# Mutating a nanobody against an AraC-type domain

A lysine on one strand of the target lies against a run of the nanobody's CDR3 loop, which both packs against it and hydrogen-bonds to its backbone. The target is a bacterial AraC-type arabinose-binding/dimerisation domain-containing protein.

Target sequence: MPRLIEQPVIVKAAGNKPKQIEEFVGRVNSGDESISIARMVSPGGWVEPAQTPDFREMSVVLKGTLQVETREGICEVKAGQAIVLEPGEWVRYSTPDPDGAEYIAVCTPAFSPETVHRDEES

Starting nanobody (VHH): EVQLLESGGGEVQPGGSLRLSCAASGFTIGSYVMSWYRQAPGKQREWVSTIWPNGKTYYAESVKGRFTISRDNAKNTLYLQMSSLRAEDTAVYYCAKGELILGLGNGFRPEIDYWGQGTLVTVKP

The predicted pose of the binder on its target:
Amino acid sequence: MPRLIEQPVIVKAAGNKPKQIEEFVGRVNSGDESISIARMVSPGGWVEPAQTPDFREMSVVLKGTLQVETREGICEVKAGQAIVLEPGEWVRYSTPDPDGAEYIAVCTPAFSPETVHRDEES
Amino acid sequence: EVQLLESGGGEVQPGGSLRLSCAASGFTIGSYVMSWYRQAPGKQREWVSTIWPNGKTYYAESVKGRFTISRDNAKNTLYLQMSSLRAEDTAVYYCAKGELILGLGNGFRPEIDYWGQGTLVTVKP
């Protein structure tokens, strides 16, 4: 039987600006541990702390641009594009476009604060 | 506009039961951490119980086994079923809305952003 997820859980990300995370599937809404699916709504000029997650993260950009900084340089992911980051990759996300960005983030296994391994403020 | 309107308080004898309700508007309660707090005269407001979006519930040790938090997402209403009431449960009971905060180091951390007006529960000595 299919399960209808009738509403997301709302999570606020700490960072240089407020960012809203809508988790539909994952540890804090559906209870799933193998995958999380969240809609990210980021304001313009948002930058999150760098992280080295234990999970694989895949992002599909719906509006605006997601900037992805890695050890290899900076990649811009525009609307209609996606990016895949493997576990153990150092990454810093930002949304420099003045209108911000909207994107879907999928993590396998499901996102958790214990596995994201964020750097101390840098 | 966010509103939290508590009801169901009143006077009750020791050992009695009451059910508190908190009607929420301006947001969907199932998307947030919802809590009950209480404040007895001359004391600090103290945490009573919390329900998370995934349905997990938590209770202060002083009420565990006697109080049950629940919600009805279709009615957008939070409940506190209180039983085996004691004189020390006398307090104004508050409904509270919590946002989950990520990135503060200790996992997901609820932060209260709205409080109700409160409903008085009086347990006779």

All structures and binding outcomes here come from computed models, not measurements. Residues are numbered sequentially along each chain, without an antibody numbering scheme. Each candidate mutates the binder and is compared with the incumbent, the best design so far.

1. Problem: Would Tyr32Val count as an affinity-maturing mutation? Solution: No, it erodes predicted affinity. In CDR1, Tyr32 rests against target Ile10, and with valine the model finds no reliable binding position. The shorter side chain may fail to reach that hydrophobic partner.

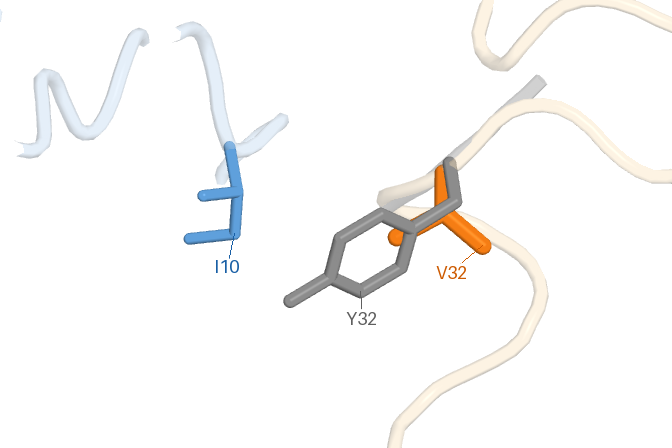
Tyr32Val beside target Ile10, with the old side chain gray, the new one orange and target residues blue. In every panel, a dashed line is a polar contact in that particular model; the discussion ignores those that don't recur across predictions.

2. Problem: Is Ser31Asn a good or bad idea for binding? Solution: A bad idea; predicted binding drops. Ser31 in CDR1 hydrogen-bonds to the backbone of target Pro8 and pairs its own backbone with that of Ile10. Asparagine leaves the complex uncertain, perhaps because the chains run too close for a larger residue.

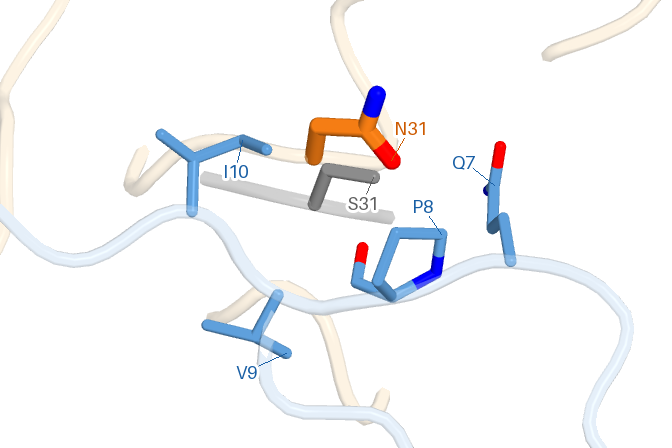
Ser31Asn with target Gln7, Pro8, Val9 and Ile10.

3. Problem: Any binding penalty from Asn54Tyr? Solution: Yes, a penalty is predicted. Asn54 in CDR2 hydrogen-bonds to the target backbone at Arg27 and Val28 and lies against Val28 and Asn29. The tyrosine version cannot be placed with confidence, suggesting that its ring suits this loop poorly.

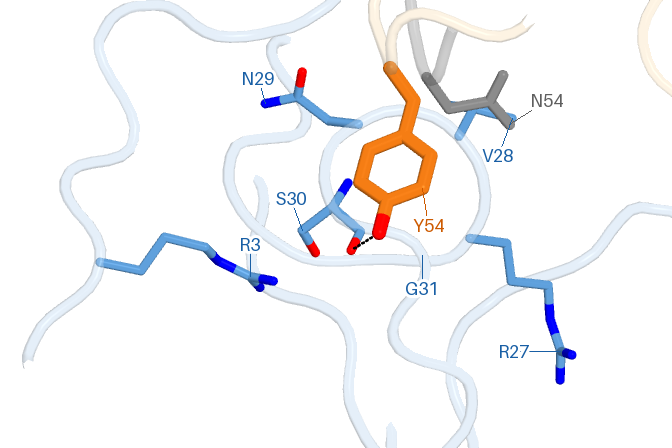
Asn54Tyr with the target stretch from Arg27 to Gly31.

4. Problem: Does Tyr32Phe mature affinity? Solution: No, predicted affinity stays flat, and tyrosine remains. Phenylalanine meets target Ile10 just as tyrosine does. Given the valine result, the ring seems to matter and the hydroxyl seems dispensable.

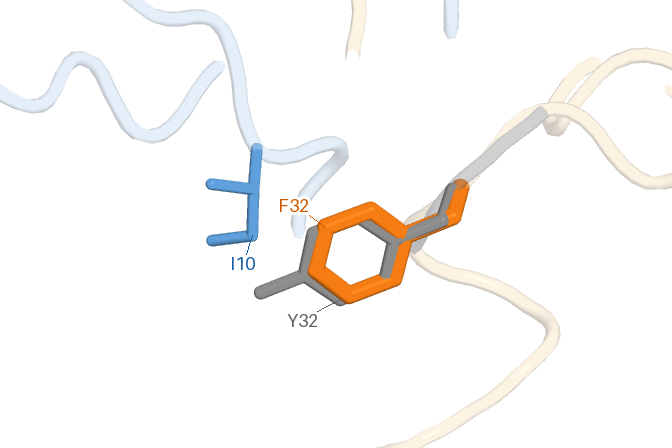
Tyr32Phe beside target Ile10.

5. Problem: Phe108Tyr: good idea or bad? Solution: A good idea; predicted affinity rises, and this candidate becomes the incumbent. Either ring at this CDR3 position sits against a hydrophobic patch formed by target Val11, Val28, Phe111 and Pro113. The unchanged contacts do not explain why the added hydroxyl helps.

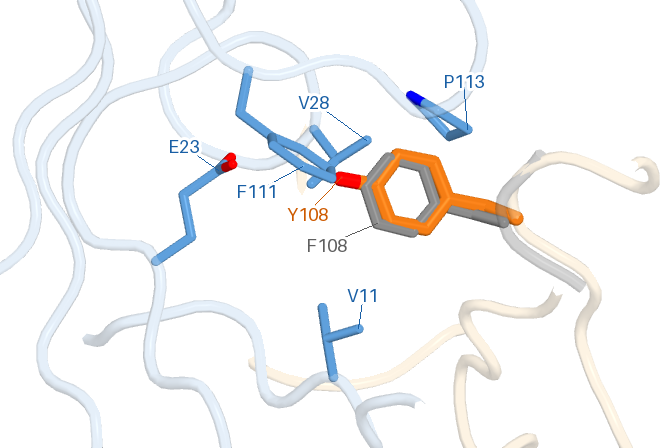
Phe108Tyr with target Val11, Glu23, Val28, Phe111 and Pro113.

6. Problem: Does Asn106Arg carry a binding penalty? Solution: None is predicted, and no bonus either, so asparagine stays. Neither residue keeps a lasting contact with the target from this CDR3 position, so the added positive charge apparently finds no partner.

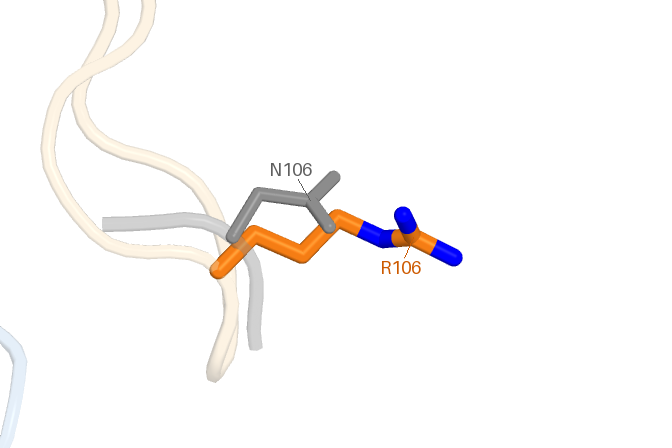
Asn106Arg, with no target residue near enough to draw.

7. Problem: Would Ser31Trp be considered affinity-maturing? Solution: No, it erodes predicted affinity severely. Serine's hydrogen bonds to target Pro8 and Ile10 give way to a complex with no dependable arrangement. Tryptophan is much larger than asparagine and costs more, which supports the idea that space here is tight.

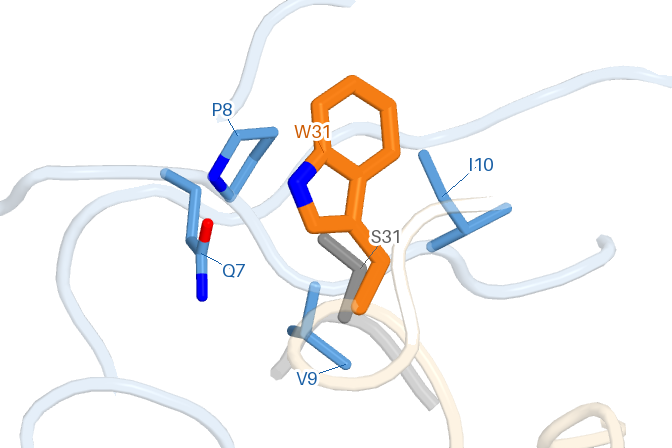
Ser31Trp with target Gln7, Pro8, Val9 and Ile10.

8. Problem: Is Thr28Ser good or bad for binding? Solution: Neither, really. Predicted binding holds steady, and threonine stays. Thr28 in CDR1 leans on target Gln7, while serine, a methyl group smaller, only grazes it. That contact appears to contribute little.

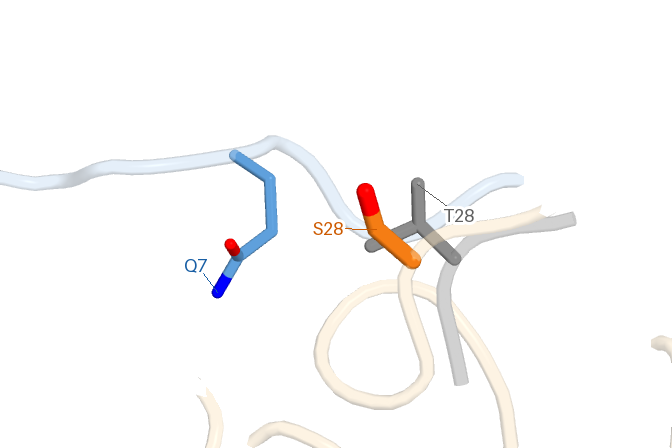
Thr28Ser beside target Gln7.

9. Problem: Any cost to binding from Trp52Leu? Solution: Yes, modelled binding weakens. In the incumbent, Trp52 of CDR2 touches target Val28, whereas leucine holds no consistent target contact. The broad indole may provide reach, or support for its own loop, that leucine cannot.

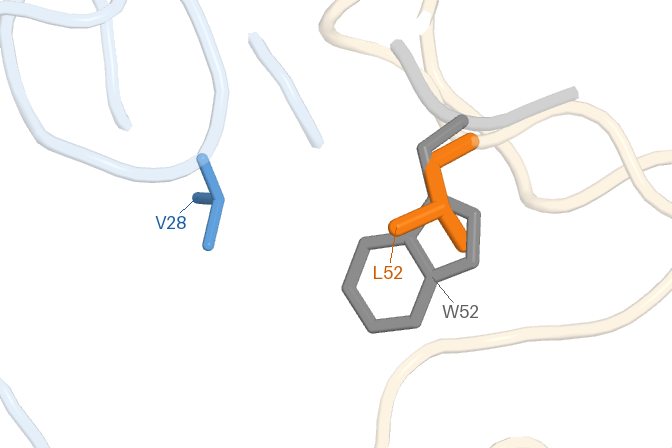
Trp52Leu beside target Val28.

10. Problem: Is Tyr32Trp an affinity-maturing mutation? Solution: No, computed affinity falls. Tryptophan still lies against target Ile10, so the contacts alone do not account for the loss. With valine also worse and phenylalanine level, a single six-membered ring looks like the best fit among those tried.

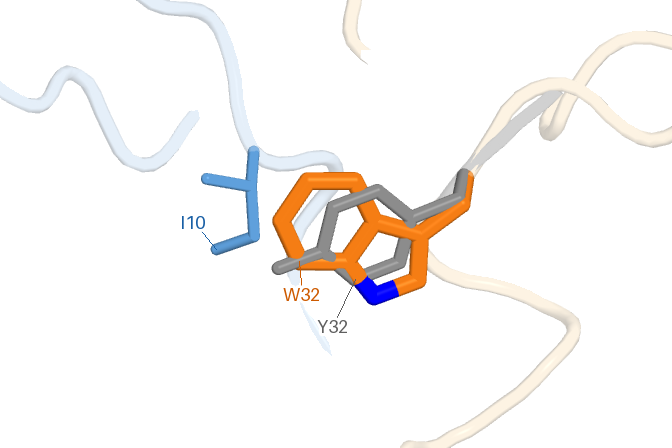
Tyr32Trp beside target Ile10.

11. Problem: Leu102Phe: good idea or bad? Solution: Neither; predicted binding is about the same, and leucine stays. Leu102 in CDR3 shares a backbone hydrogen bond with target Lys12 and nestles against Phe111 and Pro113. Phenylalanine keeps these, adds a backbone bond to target Ala14 and reaches Ala13, Val116 and Arg118, while binder Leu104 picks up Ala14. A wider footprint need not be a better one.

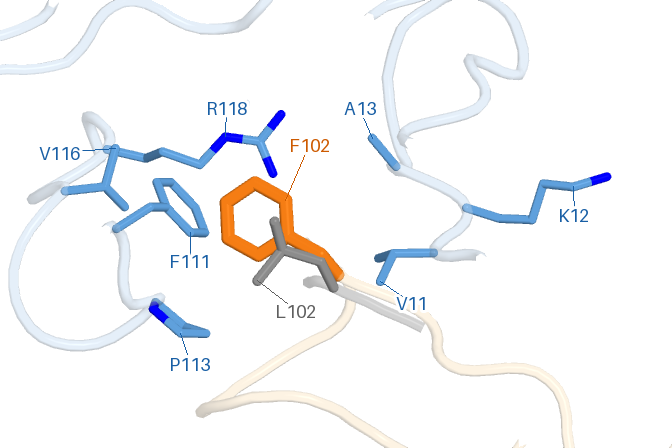
Leu102Phe with target Lys12, Ala13, Phe111, Pro113, Val116 and Arg118.

12. Problem: Any binding penalty from Leu102Trp? Solution: Yes, a large one is predicted. Where leucine engages target Lys12, Phe111 and Pro113, tryptophan yields no convincing docked structure. The site accepts phenylalanine, so the double ring probably exceeds the room available.

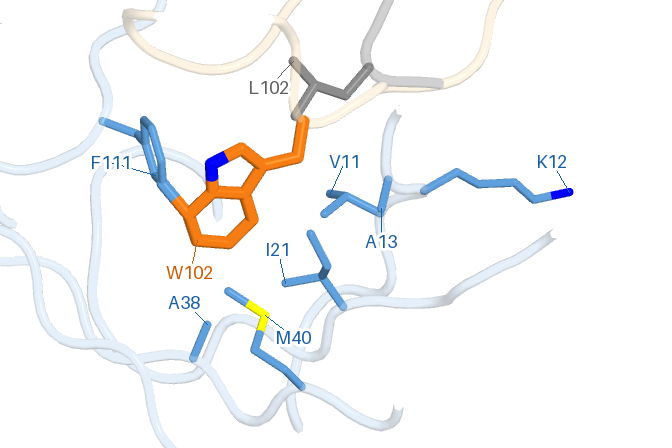
Leu102Trp with target Val11, Lys12, Ala13, Ile21 and Phe111.

13. Problem: Would Glu99Val count as affinity-maturing? Solution: Yes, predicted affinity improves greatly, and Val99 joins Tyr108 in the incumbent. Glu99 in CDR3 packs against target Lys12 and forms a salt bridge with it; valine keeps only the packing. The salt bridge may not repay the cost of stripping water from glutamate. Valine's preference for an extended backbone may also help the neighboring binder residues pair with the target strand.

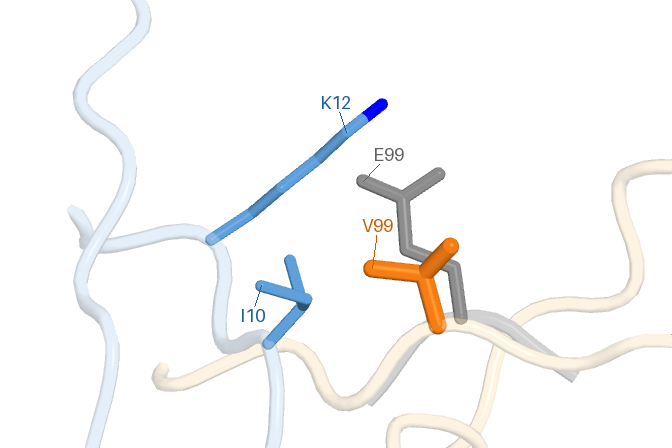
Glu99Val with target Ile10 and Lys12.

14. Problem: Is Pro53Lys a good or bad idea? Solution: A bad idea; predicted binding drops sharply. Pro53 in CDR2 sits against target Val9, and with lysine the binder's placement becomes doubtful. A long, charged side chain plausibly suits this nonpolar spot less well than a compact ring that also stiffens the loop.

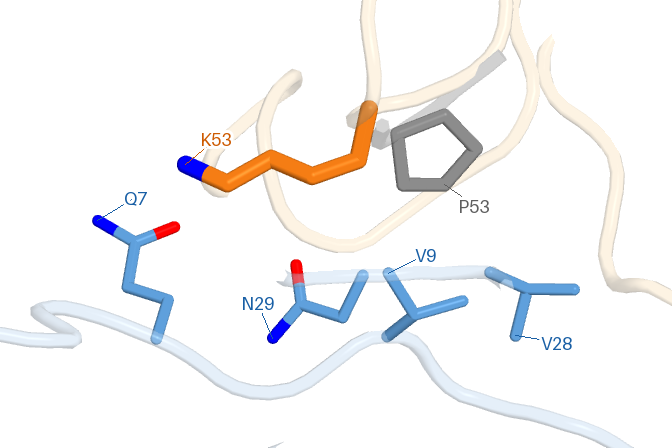
Pro53Lys with target Gln7, Val9, Val28 and Asn29.

15. Problem: Does Asn54Leu bring a binding penalty? Solution: None in the prediction, and no bonus either, so asparagine remains. Leucine gives up the hydrogen bonds to target Arg27 and Val28 and settles against Ser30 and Gly31. Binder Trp52 loses target Val28, while binder Leu104 gains target Arg118 and Glu120. New packing may offset the losses, so lost hydrogen bonds alone are unlikely to explain tyrosine's poor showing here.

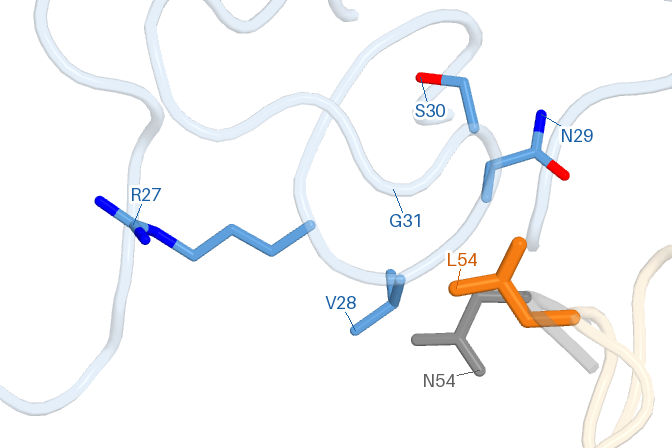
Asn54Leu with the target stretch from Arg27 to Gly31.

16. Problem: Does Pro53Tyr mature affinity? Solution: No, it erodes predicted affinity badly. Tyrosine retains target Val9 and adds Val28, and binder Val99 gains target Ile10. However, binder Trp52 loses Val28, and binder Asn54 loses its hydrogen bonds to the target backbone. Similar losses are tolerated with Asn54Leu, so the deeper cause may be a CDR2 loop distorted by added bulk or the missing proline.

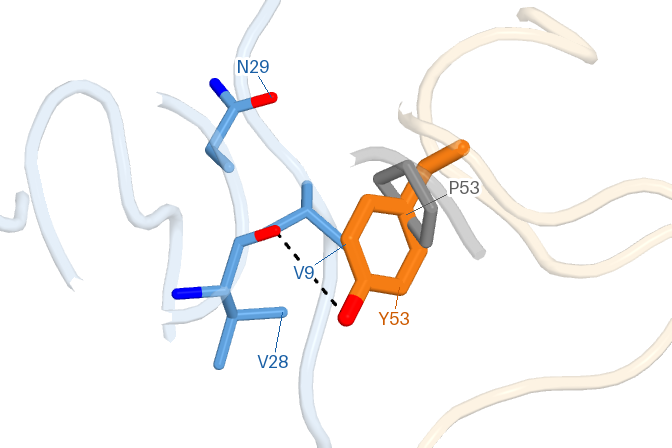
Pro53Tyr with target Val9, Val28 and Asn29.

17. Problem: Pro110Val: good or bad for binding? Solution: Good; predicted affinity rises, and this candidate becomes the incumbent. Neither residue makes steady contact with the target, but elsewhere in CDR3, Leu102 and Leu104 gain target Arg118, and Asn106 gains target Glu114. Releasing proline's backbone constraint may let the loop settle closer.

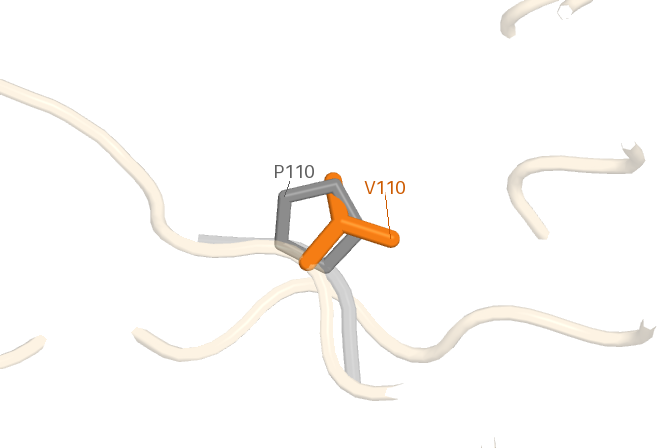
Pro110Val, with no target residue near enough to draw.

The best design overall is Glu99Val+Phe108Tyr+Pro110Val. It is predicted to bind far better than the starting nanobody, and its interface is modelled with confidence.

Final sequence: EVQLLESGGGEVQPGGSLRLSCAASGFTIGSYVMSWYRQAPGKQREWVSTIWPNGKTYYAESVKGRFTISRDNAKNTLYLQMSSLRAEDTAVYYCAKGVLILGLGNGYRVEIDYWGQGTLVTVKP

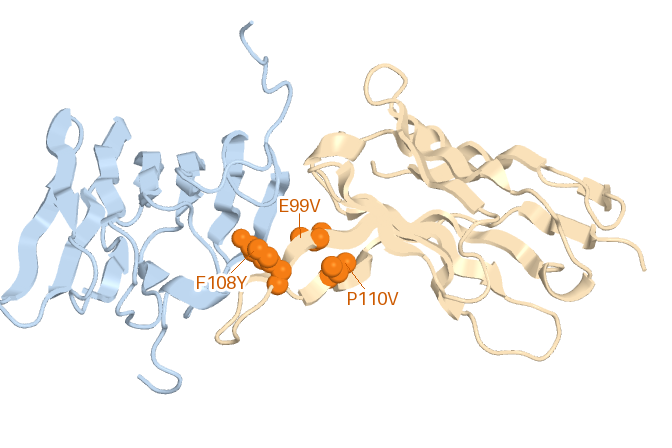
The whole final complex, with the target pale blue, the binder pale orange and the side chains of Glu99Val+Phe108Tyr+Pro110Val as orange spheres.

The predictions favor a binder that hydrogen-bonds to the target's backbone and covers the hydrophobic surface beside it. Binder Ser31, Leu100 and Leu102 supply those bonds along the target stretch from Pro8 to Ala14. Binder Leu100, Leu102 and Tyr108 between them cover target Val11, Val28, Phe111 and Pro113.

In CDR1 and CDR2, the models favor small serine at 31, tyrosine or phenylalanine at 32, tryptophan at 52 and proline at 53, with asparagine or leucine acceptable at 54. In CDR3, they favor valine over glutamate at 99 despite the neighboring target lysine, leucine or phenylalanine at 102, tyrosine at 108 and valine over proline at 110. Binder positions 28 and 106 are indifferent to the mutations tried.

The predictions argue against larger residues at 31, valine or tryptophan at 32, leucine at 52, lysine or tyrosine at 53, tyrosine at 54 and tryptophan at 102. On this surface, a side chain's fit appears to matter more than how much of the target it touches.